# Design review: a minibinder for D,D-heptose 1,7-bisphosphate phosphatase

The target is D,D-heptose 1,7-bisphosphate phosphatase from Alicyclobacillus.

Target sequence: MKPGVFLDRDGVINDHRHYINGPDDFYLFPQAPKAIAALNQANLFVGVVTNQGGVGLGYLSQLSLQAIHEKMTTLLAEEGAYLDDIMYCPHAPKEGCDCRKPKPGMIELLAKRHELDLARSYMVGDRDVDILAGQAAGCKTIFVGGGTLPSRVVPNAHVADIAAAVDWILRDAGQTQLS

Starting binder sequence: SKAERIYEIYQELFQERLRAFREFMQENPLSDGSEGKAARRRAYLKLMREARARLRELSAEVLAQ

Predicted starting complex, target first:
């Protein structure tokens, strides 16, 4: 089983300062394609795990979400980067599902589907629910951005963005392989 | 359920698209310039259109059962 990298979408791969209702609202962070390509070149599984509760609340159609993700993967492909899989939770926040972060359900499903070793895997996110989901799944966790975490939510690293997160991951994975 | 089957079909088609795109990139080491980006975009979008057309066919079969 190989290690994987699980990425939150919003605030990690794309700018999320505005509500995203369609592809026209979706913009990659400029550093995201190169960072993801570096993970691809290191032969790490790269998957997206994203809460999209707007679908369950009726604010976002599944067709619009599909179009957003097609734009995301197309923009990455232009730069020679790719995602191995995308998992989203469409459920409203209080609907009571098994997949919405901070639950680990999306991470666990991807790990089963792709035969990933979660103990050697990483979750990258910009919110406490991402860190909690990664920890519940048994991953190392990397918090990105300028936000704050509750004091008892302690990630393995706090870095500026996805590019810094990838640098941390590649260093950590290299040390594990050498030891 | 029919919805679960359609979702599984979508996931398989996505994985097929991804494998084909990786093969395209391995066979066509394109530059990082505007021509290389455009060629990768065209190749990727063609694969997505083909998968979408196939998804429509297979979904219609599932819903008709």
């Amino acid at each position: 089983m190989k290690p994987g990298v699980f990425l939150d979408r919003d605030g990690v791969i794309n700018d999320h300062r505005h509500y995203i209702n369609g592809p026209d609202d979706f913009y990659l962070f400029p550093q995201a394609p190169k960072a993801i390509a570096a993970l691809n070149q290191a032969n790490l599984f790269v998957g997206v795990v994203t809460n999209q509760g707007g679908v369950g609340l009726g604010y976002l159609s599944q067709l619009s979400l599909q179009a957003i993700h097609e734009k995301m993967t197309t923009l990455l492909a232009e730069e020679g980067a790719y995602l191995d899989d995308i998992m989203y939770c469409p459920h409203a926040p209080k609907e009571g599902c098994d997949c919405r972060k901070p639950k680990p359900g999306m991470i666990e499903l991807l790990a089963k589907r792709h035969e990933l070793d979660l103990a050697r895997s990483y979750m990258v996110g910009d919110r406490d629910v991402d860190i909690l989901a990664g920890q519940a799944a048994g991953c190392k966790t990397i918090f990105v951005g300028g936000g704050t975490l509750p004091s008892r939510v302690v990630p393995n690293a706090h870095v500026a963005d996805i590019a810094a997160a990838v640098d941390w991951i590649l260093r950590d994975a290299g040390q594990t392989q050498l030891s | 359920s029919k919805a679960e089957r359609i979702y599984e079909i979508y996931q398989e088609l996505f994985q097929e698209r991804l494998r084909a795109f990786r093969e395209f990139m391995q066979e066509n080491p394109l530059s990082d310039g505007s021509e290389g980006k455009a060629a990768r975009r065209r190749a990727y979008l063609k694969l997505m259109r083909e998968a979408r057309a196939r998804l429509r066919e297979l979904s219609a079969e599932v819903l008709a059962q």

Every structure and every effect on binding described here is predicted by computation, not measured.

## 1. Leucine 45 to tyrosine

Changing the binder's leucine 45 to tyrosine, in helix 2, is predicted to destabilize the complex relative to the starting design. The leucine rests against the target's Thr74, whereas the candidate has no reliable placement on the target. A larger, more polar ring may fit poorly beside that threonine. The starting design is kept.

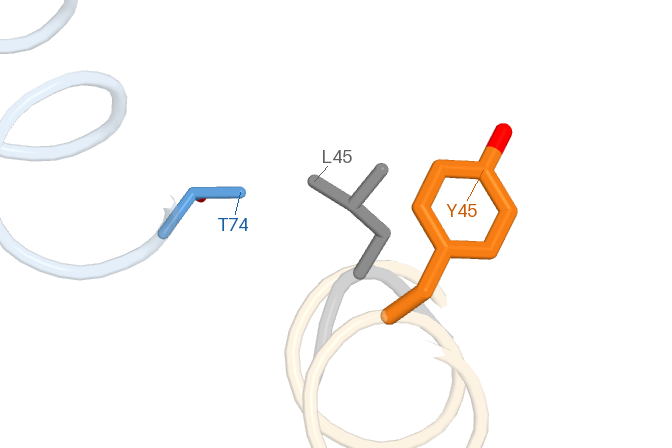
Binder leucine 45 to tyrosine beside target Thr74, with the old side chain in gray, the new one in orange and the target's residues in blue. These views use one predicted model apiece and draw its polar contacts as dashes; only those that persist from model to model count as bonds in the text.

## 2. Arginine 22 to valine

With arginine 22 to valine, in binder helix 1, the modelled interface deteriorates sharply. The arginine lies against the target's Tyr82 and forms a salt bridge with Asp84 in the same loop. The candidate's binding geometry is uncertain, but a short, uncharged valine probably replaces neither interaction. Arginine stays.

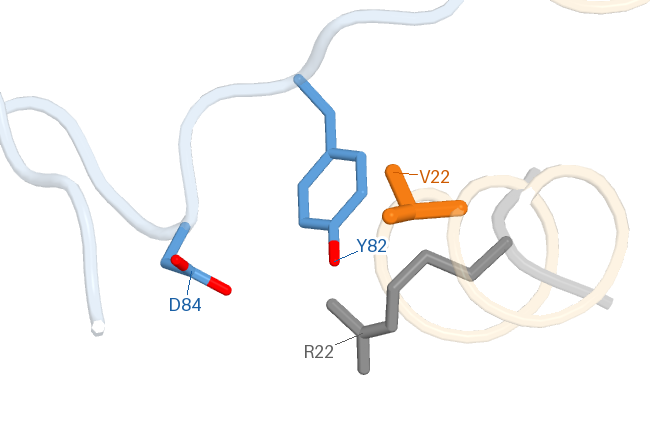
Arginine 22 to valine, overlaid on the earlier design's pose, with target Tyr82 and Asp84.

## 3. Glutamine 15 to leucine, arginine 22 to tryptophan

Together, glutamine 15 to leucine and arginine 22 to tryptophan are predicted to destabilize the complex. In binder helix 1, Gln15 hydrogen-bonds to the backbone of target Asp84, while Arg22 pairs with that aspartate's charge and touches target Tyr82. Leucine's side chain cannot hydrogen-bond, and tryptophan carries no charge. The candidate cannot be positioned with confidence, so the cause is unresolved, and both substitutions are dropped.

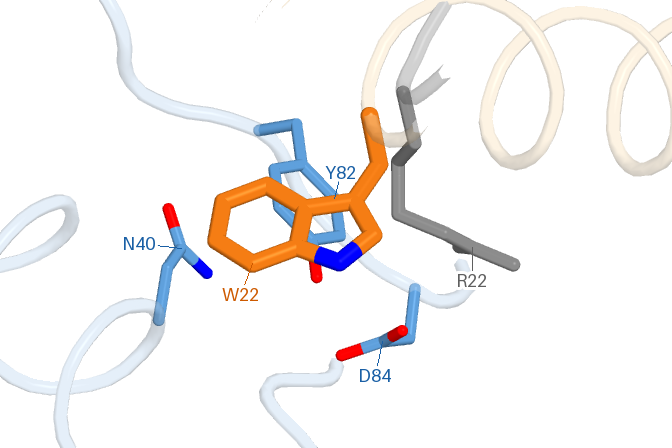
Arginine 22 to tryptophan, with target Asn40, Tyr82 and Asp84.

## 4. Lysine 37 to tyrosine

Lysine 37 to tyrosine, in binder helix 2, is predicted to destabilize the complex severely. The lysine lies along the target's Glu78 and Glu79, forming a salt bridge with the latter. No dependable bound arrangement emerges for the candidate, and a neutral ring is plausibly a poor partner for this acidic patch. Lysine is retained.

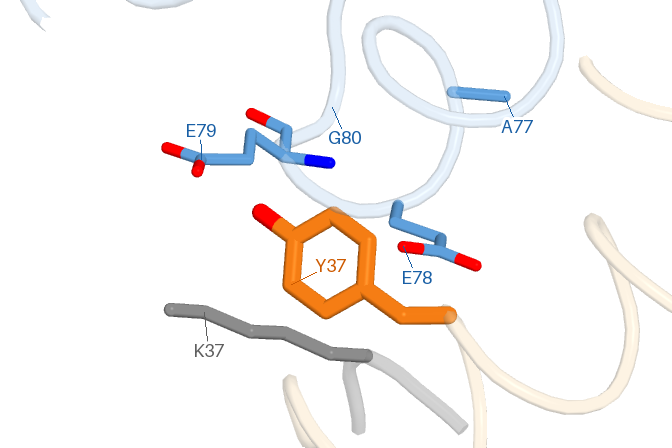
Lysine 37 to tyrosine, with target Ala77, Glu78, Glu79 and Gly80.

## 5. Glutamine 15 to arginine, arginine 54 to valine

With glutamine 15 to arginine and arginine 54 to valine, the modelled interface improves greatly. Binder position 15 trades its hydrogen bond to the target's Asp84 backbone for packing against target Asp85 and Arg113. The nearby aspartate may offset the repulsion expected between the arginines. Position 54, in binder helix 2, has no lasting target contact before or after.

Elsewhere, binder Tyr7 now meets target Gln62 and Tyr88, hydrogen-bonding to the latter, while binder Leu18 leaves target Tyr82. Neither substitution can be credited alone, and both enter the best design so far.

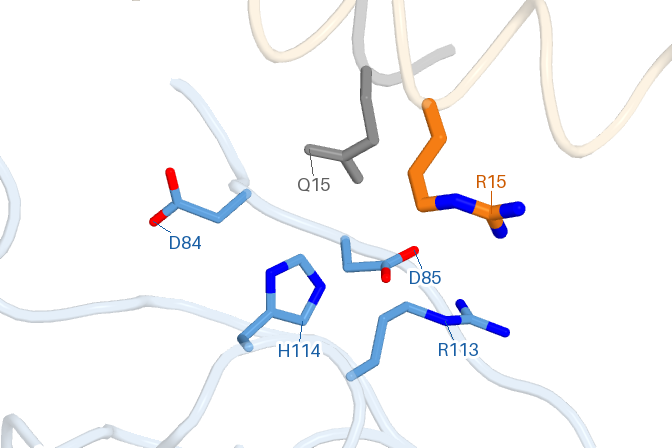
Glutamine 15 to arginine, with target Asp84, Asp85, Arg113 and His114.

## 6. Phenylalanine 21 to leucine, leucine 45 to phenylalanine

Pairing phenylalanine 21 to leucine with leucine 45 to phenylalanine is predicted to destabilize the complex strongly. Phe21, in binder helix 1, spans target Ala77 and Tyr82, but leucine reaches only the alanine. On helix 2, the new Phe45 loses contact with target Thr74, as does binder Arg41. Fresh contacts, including binder Phe14 with target His69, apparently do not compensate, and the pair is set aside.

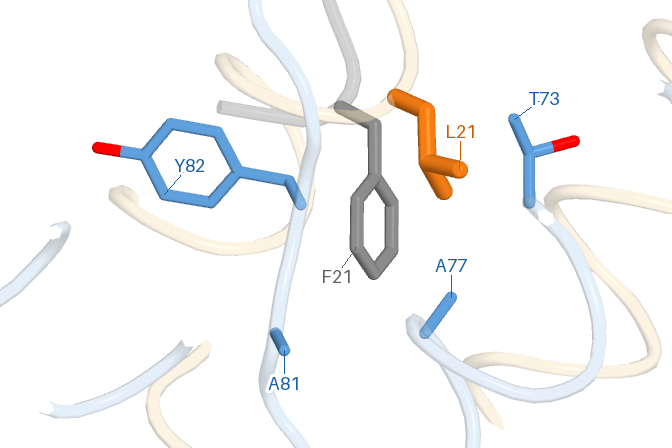
Phenylalanine 21 to leucine, with target Thr73, Ala77, Ala81 and Tyr82.

## 7. Tyrosine 10 to glutamine, alanine 38 to arginine

Tyrosine 10 to glutamine and alanine 38 to arginine leave the modelled interface essentially unchanged. In binder helix 1, Gln10 keeps the tyrosine's contact with target Gln66 but loses its hydrogen bond to target Glu70, which suggests that the bond matters little here. Position 38, in helix 2, makes no consistent target contact with either side chain. Neither substitution is adopted.

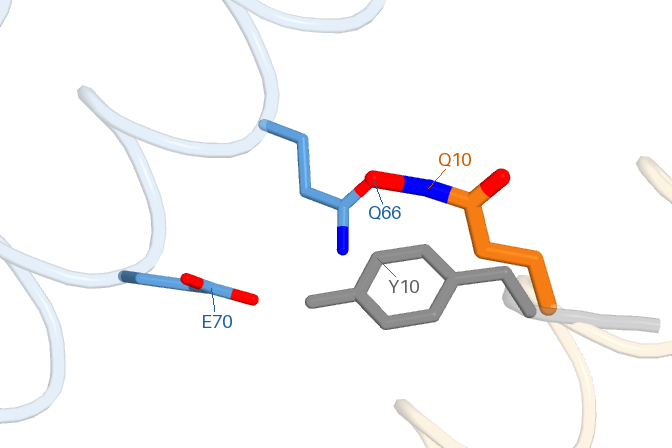
Tyrosine 10 to glutamine, with target Gln66 and Glu70.

## 8. Phenylalanine 21 to lysine, lysine 37 to threonine

When phenylalanine 21 to lysine accompanies lysine 37 to threonine, the modelled interface deteriorates greatly. Binder Lys21 keeps target Ala77 and gives up Tyr82, adding a salt bridge to target Glu70 and a hydrogen bond to Thr73. Binder Thr37 loses the salt bridge to target Glu79. The binder also shifts, breaking the hydrogen bond from its Arg40 to the target's Glu78 backbone. The new polar contacts seem not to repay those lost, and the candidate is discarded.

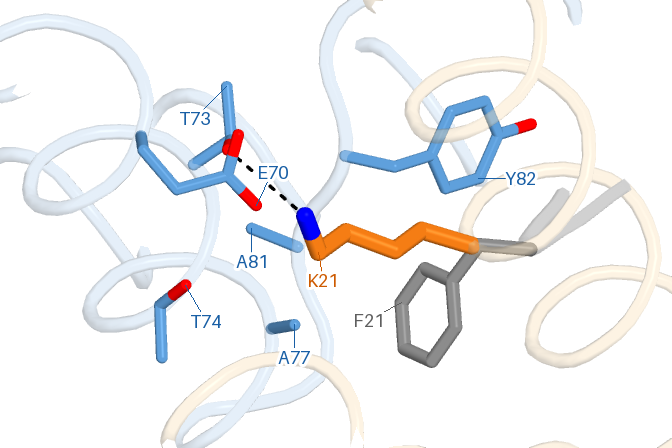
Phenylalanine 21 to lysine, with target Glu70, Thr73, Ala77 and Tyr82 among the residues drawn.

## 9. Arginine 40 to glutamine, tyrosine 44 to glycine

Arginine 40 to glutamine and tyrosine 44 to glycine, both in binder helix 2, are predicted to destabilize the complex severely. Arg40 hydrogen-bonds to the target's Glu78 backbone and touches its Gly80. Tyr44 covers target Thr73, Thr74 and Ala77 and hydrogen-bonds to Thr73. Glycine removes that ring and may loosen the helix, but the candidate has no trustworthy placement, and the effects of the substitutions cannot be separated. Both earlier residues stay.

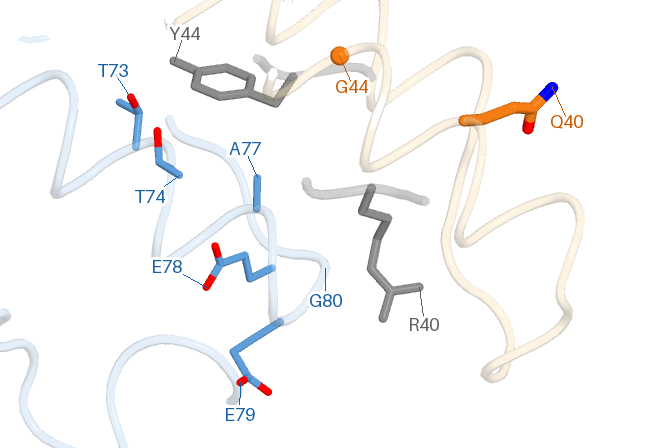
Tyrosine 44 to glycine and arginine 40 to glutamine, with target Thr73, Thr74 and Ala77 through Gly80.

## 10. Phenylalanine 21 to methionine, arginine 40 to serine

This candidate combines phenylalanine 21 to methionine with arginine 40 to serine, and the modelled interface deteriorates sharply. Binder Met21 keeps target Ala77 but exchanges Tyr82 for Thr73. Binder Ser40 loses the arginine's hold on target Glu78 and Gly80, probably for lack of reach. As the binder moves, its Lys37 loses the salt bridge to target Glu79, and its Arg41 stops packing against target Thr74 and Glu78. Neither substitution is kept.

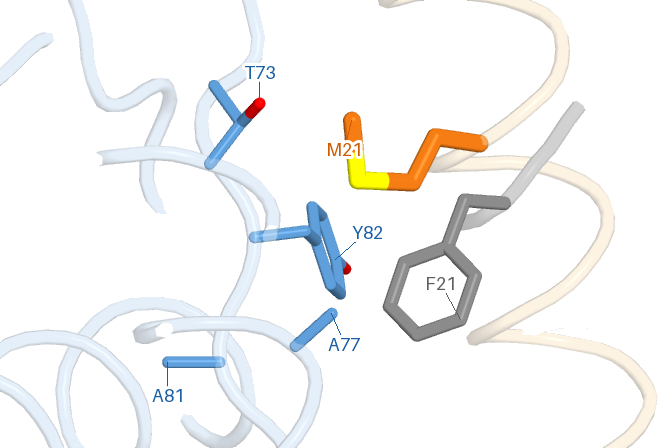
Phenylalanine 21 to methionine, with target Thr73, Ala77, Ala81 and Tyr82.

## 11. Leucine 45 to proline

Leucine 45 to proline is predicted to destabilize the complex greatly. Binder positions 45 and 41 both lose touch with target Thr74, and the hydrogen bonds from binder Tyr7 and Tyr10 to the target disappear, although some new packing forms elsewhere. Proline lacks a backbone amide hydrogen and may distort helix 2. Leucine, which seems to fit here better than any replacement tried, remains.

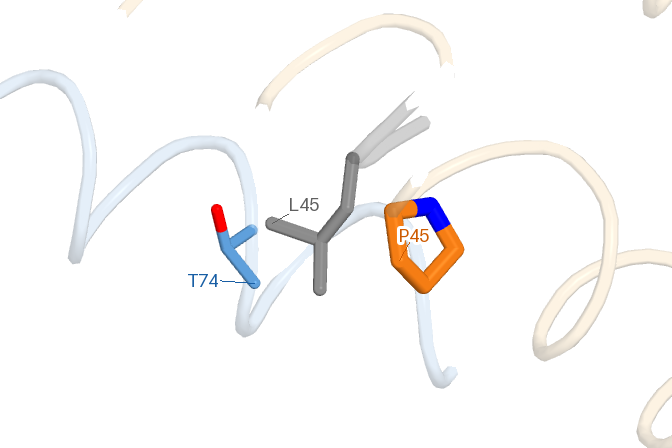
Leucine 45 to proline, with target Thr74.

## 12. Phenylalanine 14 to serine, phenylalanine 21 to tyrosine

With phenylalanine 14 to serine and phenylalanine 21 to tyrosine, the modelled interface deteriorates by a wide margin. Phe14, in binder helix 1, sits against target Thr73 and Ile86, whereas serine only grazes the isoleucine. Binder Tyr21 preserves packing with target Ala77 and Tyr82 and adds a hydrogen bond to the Ala77 backbone. Lost nonpolar contact at position 14 is a plausible cause, though neither substitution is tested alone. Both are rejected.

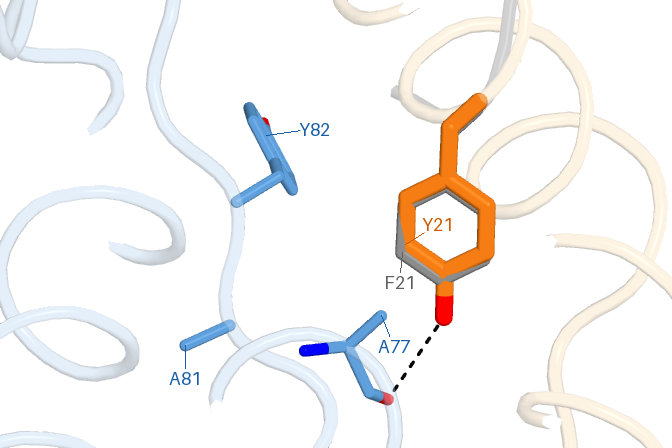
Phenylalanine 21 to tyrosine, with target Ala77, Ala81 and Tyr82.

## 13. Methionine 25 to leucine

Methionine 25 to leucine, in binder helix 1, is predicted to stabilize the complex. Both side chains lie against the target's loop residues Gly80 and Tyr82, and binder Phe21 actually loses its contact with Tyr82, so the contacts do not explain the gain. The less flexible leucine may give up less freedom on binding. This candidate becomes the best design so far.

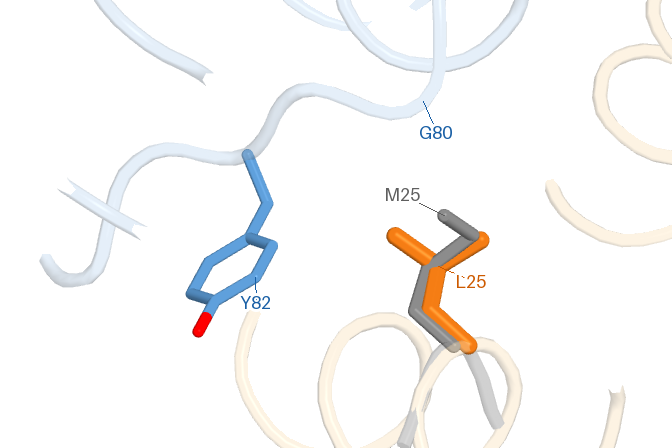
Methionine 25 to leucine, with target Gly80 and Tyr82.

## 14. Arginine 15 to tyrosine

On changing arginine 15 to tyrosine, the modelled interface deteriorates severely. The tyrosine keeps contact with target Asp85, leaves Arg113, and meets the target's Asp84 and His114, hydrogen-bonding to the histidine. Binder Leu18 loses target Thr73. Exchanging a like-charge neighbor for a hydrogen bond looks favorable, so the contacts account poorly for the result. Arginine's charge may suit the nearby aspartates, and it is retained.

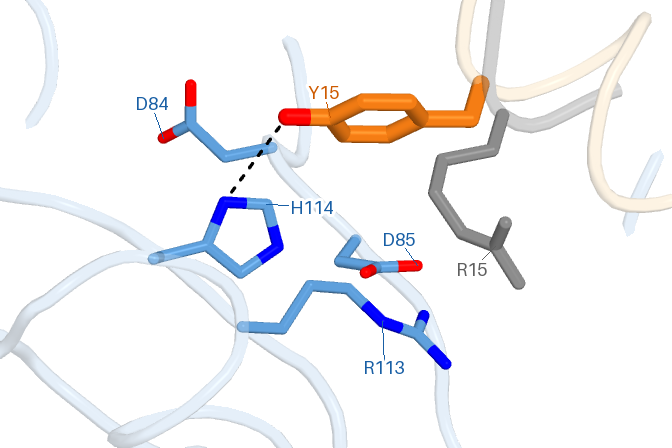
Arginine 15 to tyrosine, with target Asp84, Asp85, Arg113 and His114.

## 15. Phenylalanine 21 to methionine, arginine 22 to phenylalanine

Phenylalanine 21 to methionine and arginine 22 to phenylalanine are jointly predicted to destabilize the complex strongly. Beforehand, binder Phe21 touches target Ala77, and binder Arg22 engages target Tyr82 and Asp84. The candidate's placement is unreliable, as with every replacement of Arg22, which points to a role for its salt bridge, though the methionine may contribute. The pair is not carried forward.

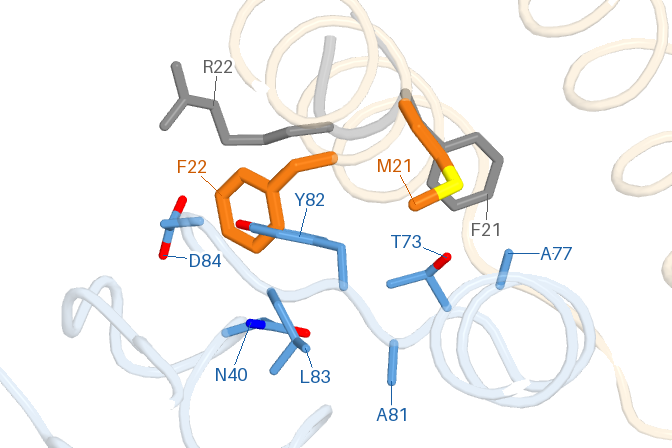
Phenylalanine 21 to methionine and arginine 22 to phenylalanine, overlaid on the earlier design's pose, with target residues including Ala77, Tyr82 and Asp84.

## 16. Tyrosine 7 to leucine, arginine 52 to lysine

When tyrosine 7 to leucine is combined with arginine 52 to lysine, the modelled interface improves. Leu7, in binder helix 1, only brushes target Gln62, Gln66 and Tyr88, and binder Gln11 takes over the hydrogen bond to Tyr88. In helix 2, Lys52 preserves the arginine's salt bridge to target Glu70. The handover may make the tyrosine dispensable, but the contacts do not reveal which substitution helps. Both join the best design so far.

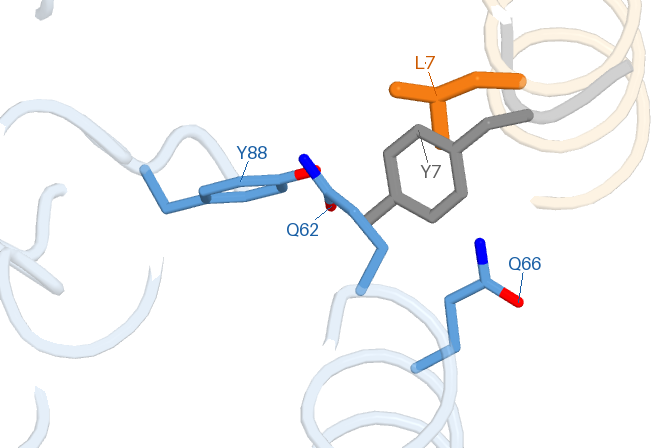
Tyrosine 7 to leucine, with target Gln62, Gln66 and Tyr88.

## 17. Tyrosine 10 to arginine, valine 62 to isoleucine

The combination of tyrosine 10 to arginine and valine 62 to isoleucine is predicted to destabilize the complex. Binder Arg10 still touches target Gln66 but loses the hydrogen bond to target Glu70 without forming a salt bridge. Binder position 62, in helix 2, has no persistent target contact either way. Candidate 7 loses the same bond at no clear cost, so that loss alone is an unlikely explanation. Both substitutions are dropped.

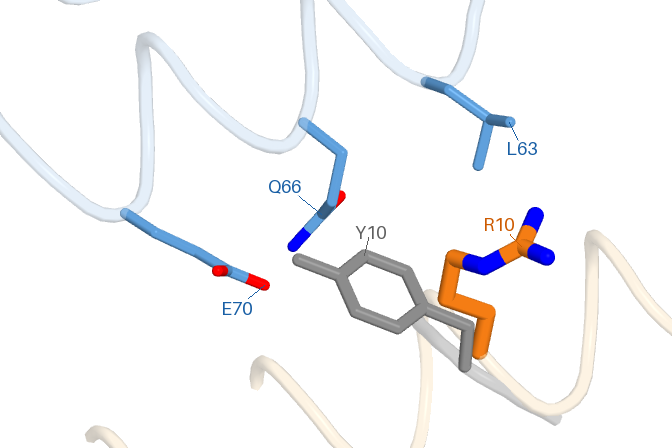
Tyrosine 10 to arginine, with target Leu63, Gln66 and Glu70.

## The final design and what the target favors

Candidate 16 is the best overall, and its modelled interface improves greatly on the start. It carries tyrosine 7 to leucine, glutamine 15 to arginine, methionine 25 to leucine, arginine 52 to lysine and arginine 54 to valine.

Final binder sequence: SKAERILEIYQELFRERLRAFREFLQENPLSDGSEGKAARRRAYLKLMREAKAVLRELSAEVLAQ

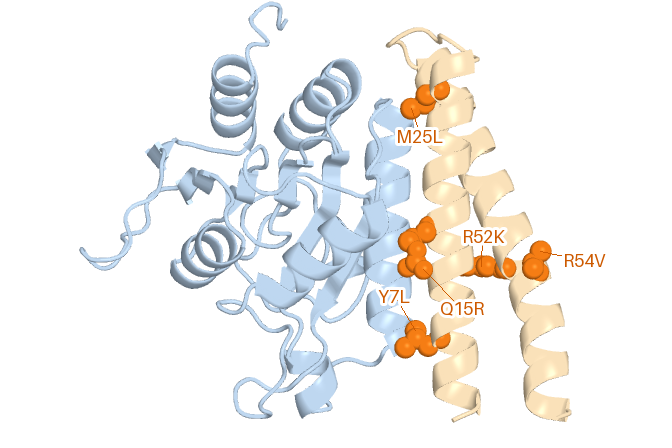
The whole final complex, with the target in pale blue, the binder in pale orange and the side chains that differ from the start as orange spheres.

The predictions favor a largely nonpolar center, with binder Phe14, Leu18, Phe21, Tyr44 and Leu45 covering the target's Thr73, Thr74, Ala77 and Ile86. Single substitutions support leucine at binder position 45, and also at position 25 against target Gly80 and Tyr82. Evidence for the central aromatic residues comes only from paired substitutions, and Leu18 is untested.

Around this center, the predictions favor long, positive side chains facing the target's acidic residues: binder Arg15 near target Asp85, Arg22 with Asp84, Lys37 with Glu79, Arg40 and Arg41 with Glu78, and Lys52 with Glu70. The case is most direct at binder positions 15, 22 and 37. Binder positions 7 and 10 appear more tolerant, accepting leucine and glutamine respectively in the pairs tried.

The predictions argue against removing those positive charges, shrinking the central aromatic residues, or placing an aromatic ring or proline at position 45. An added hydrogen bond or salt bridge is not enough by itself, since several candidates gain one while the modelled interface deteriorates.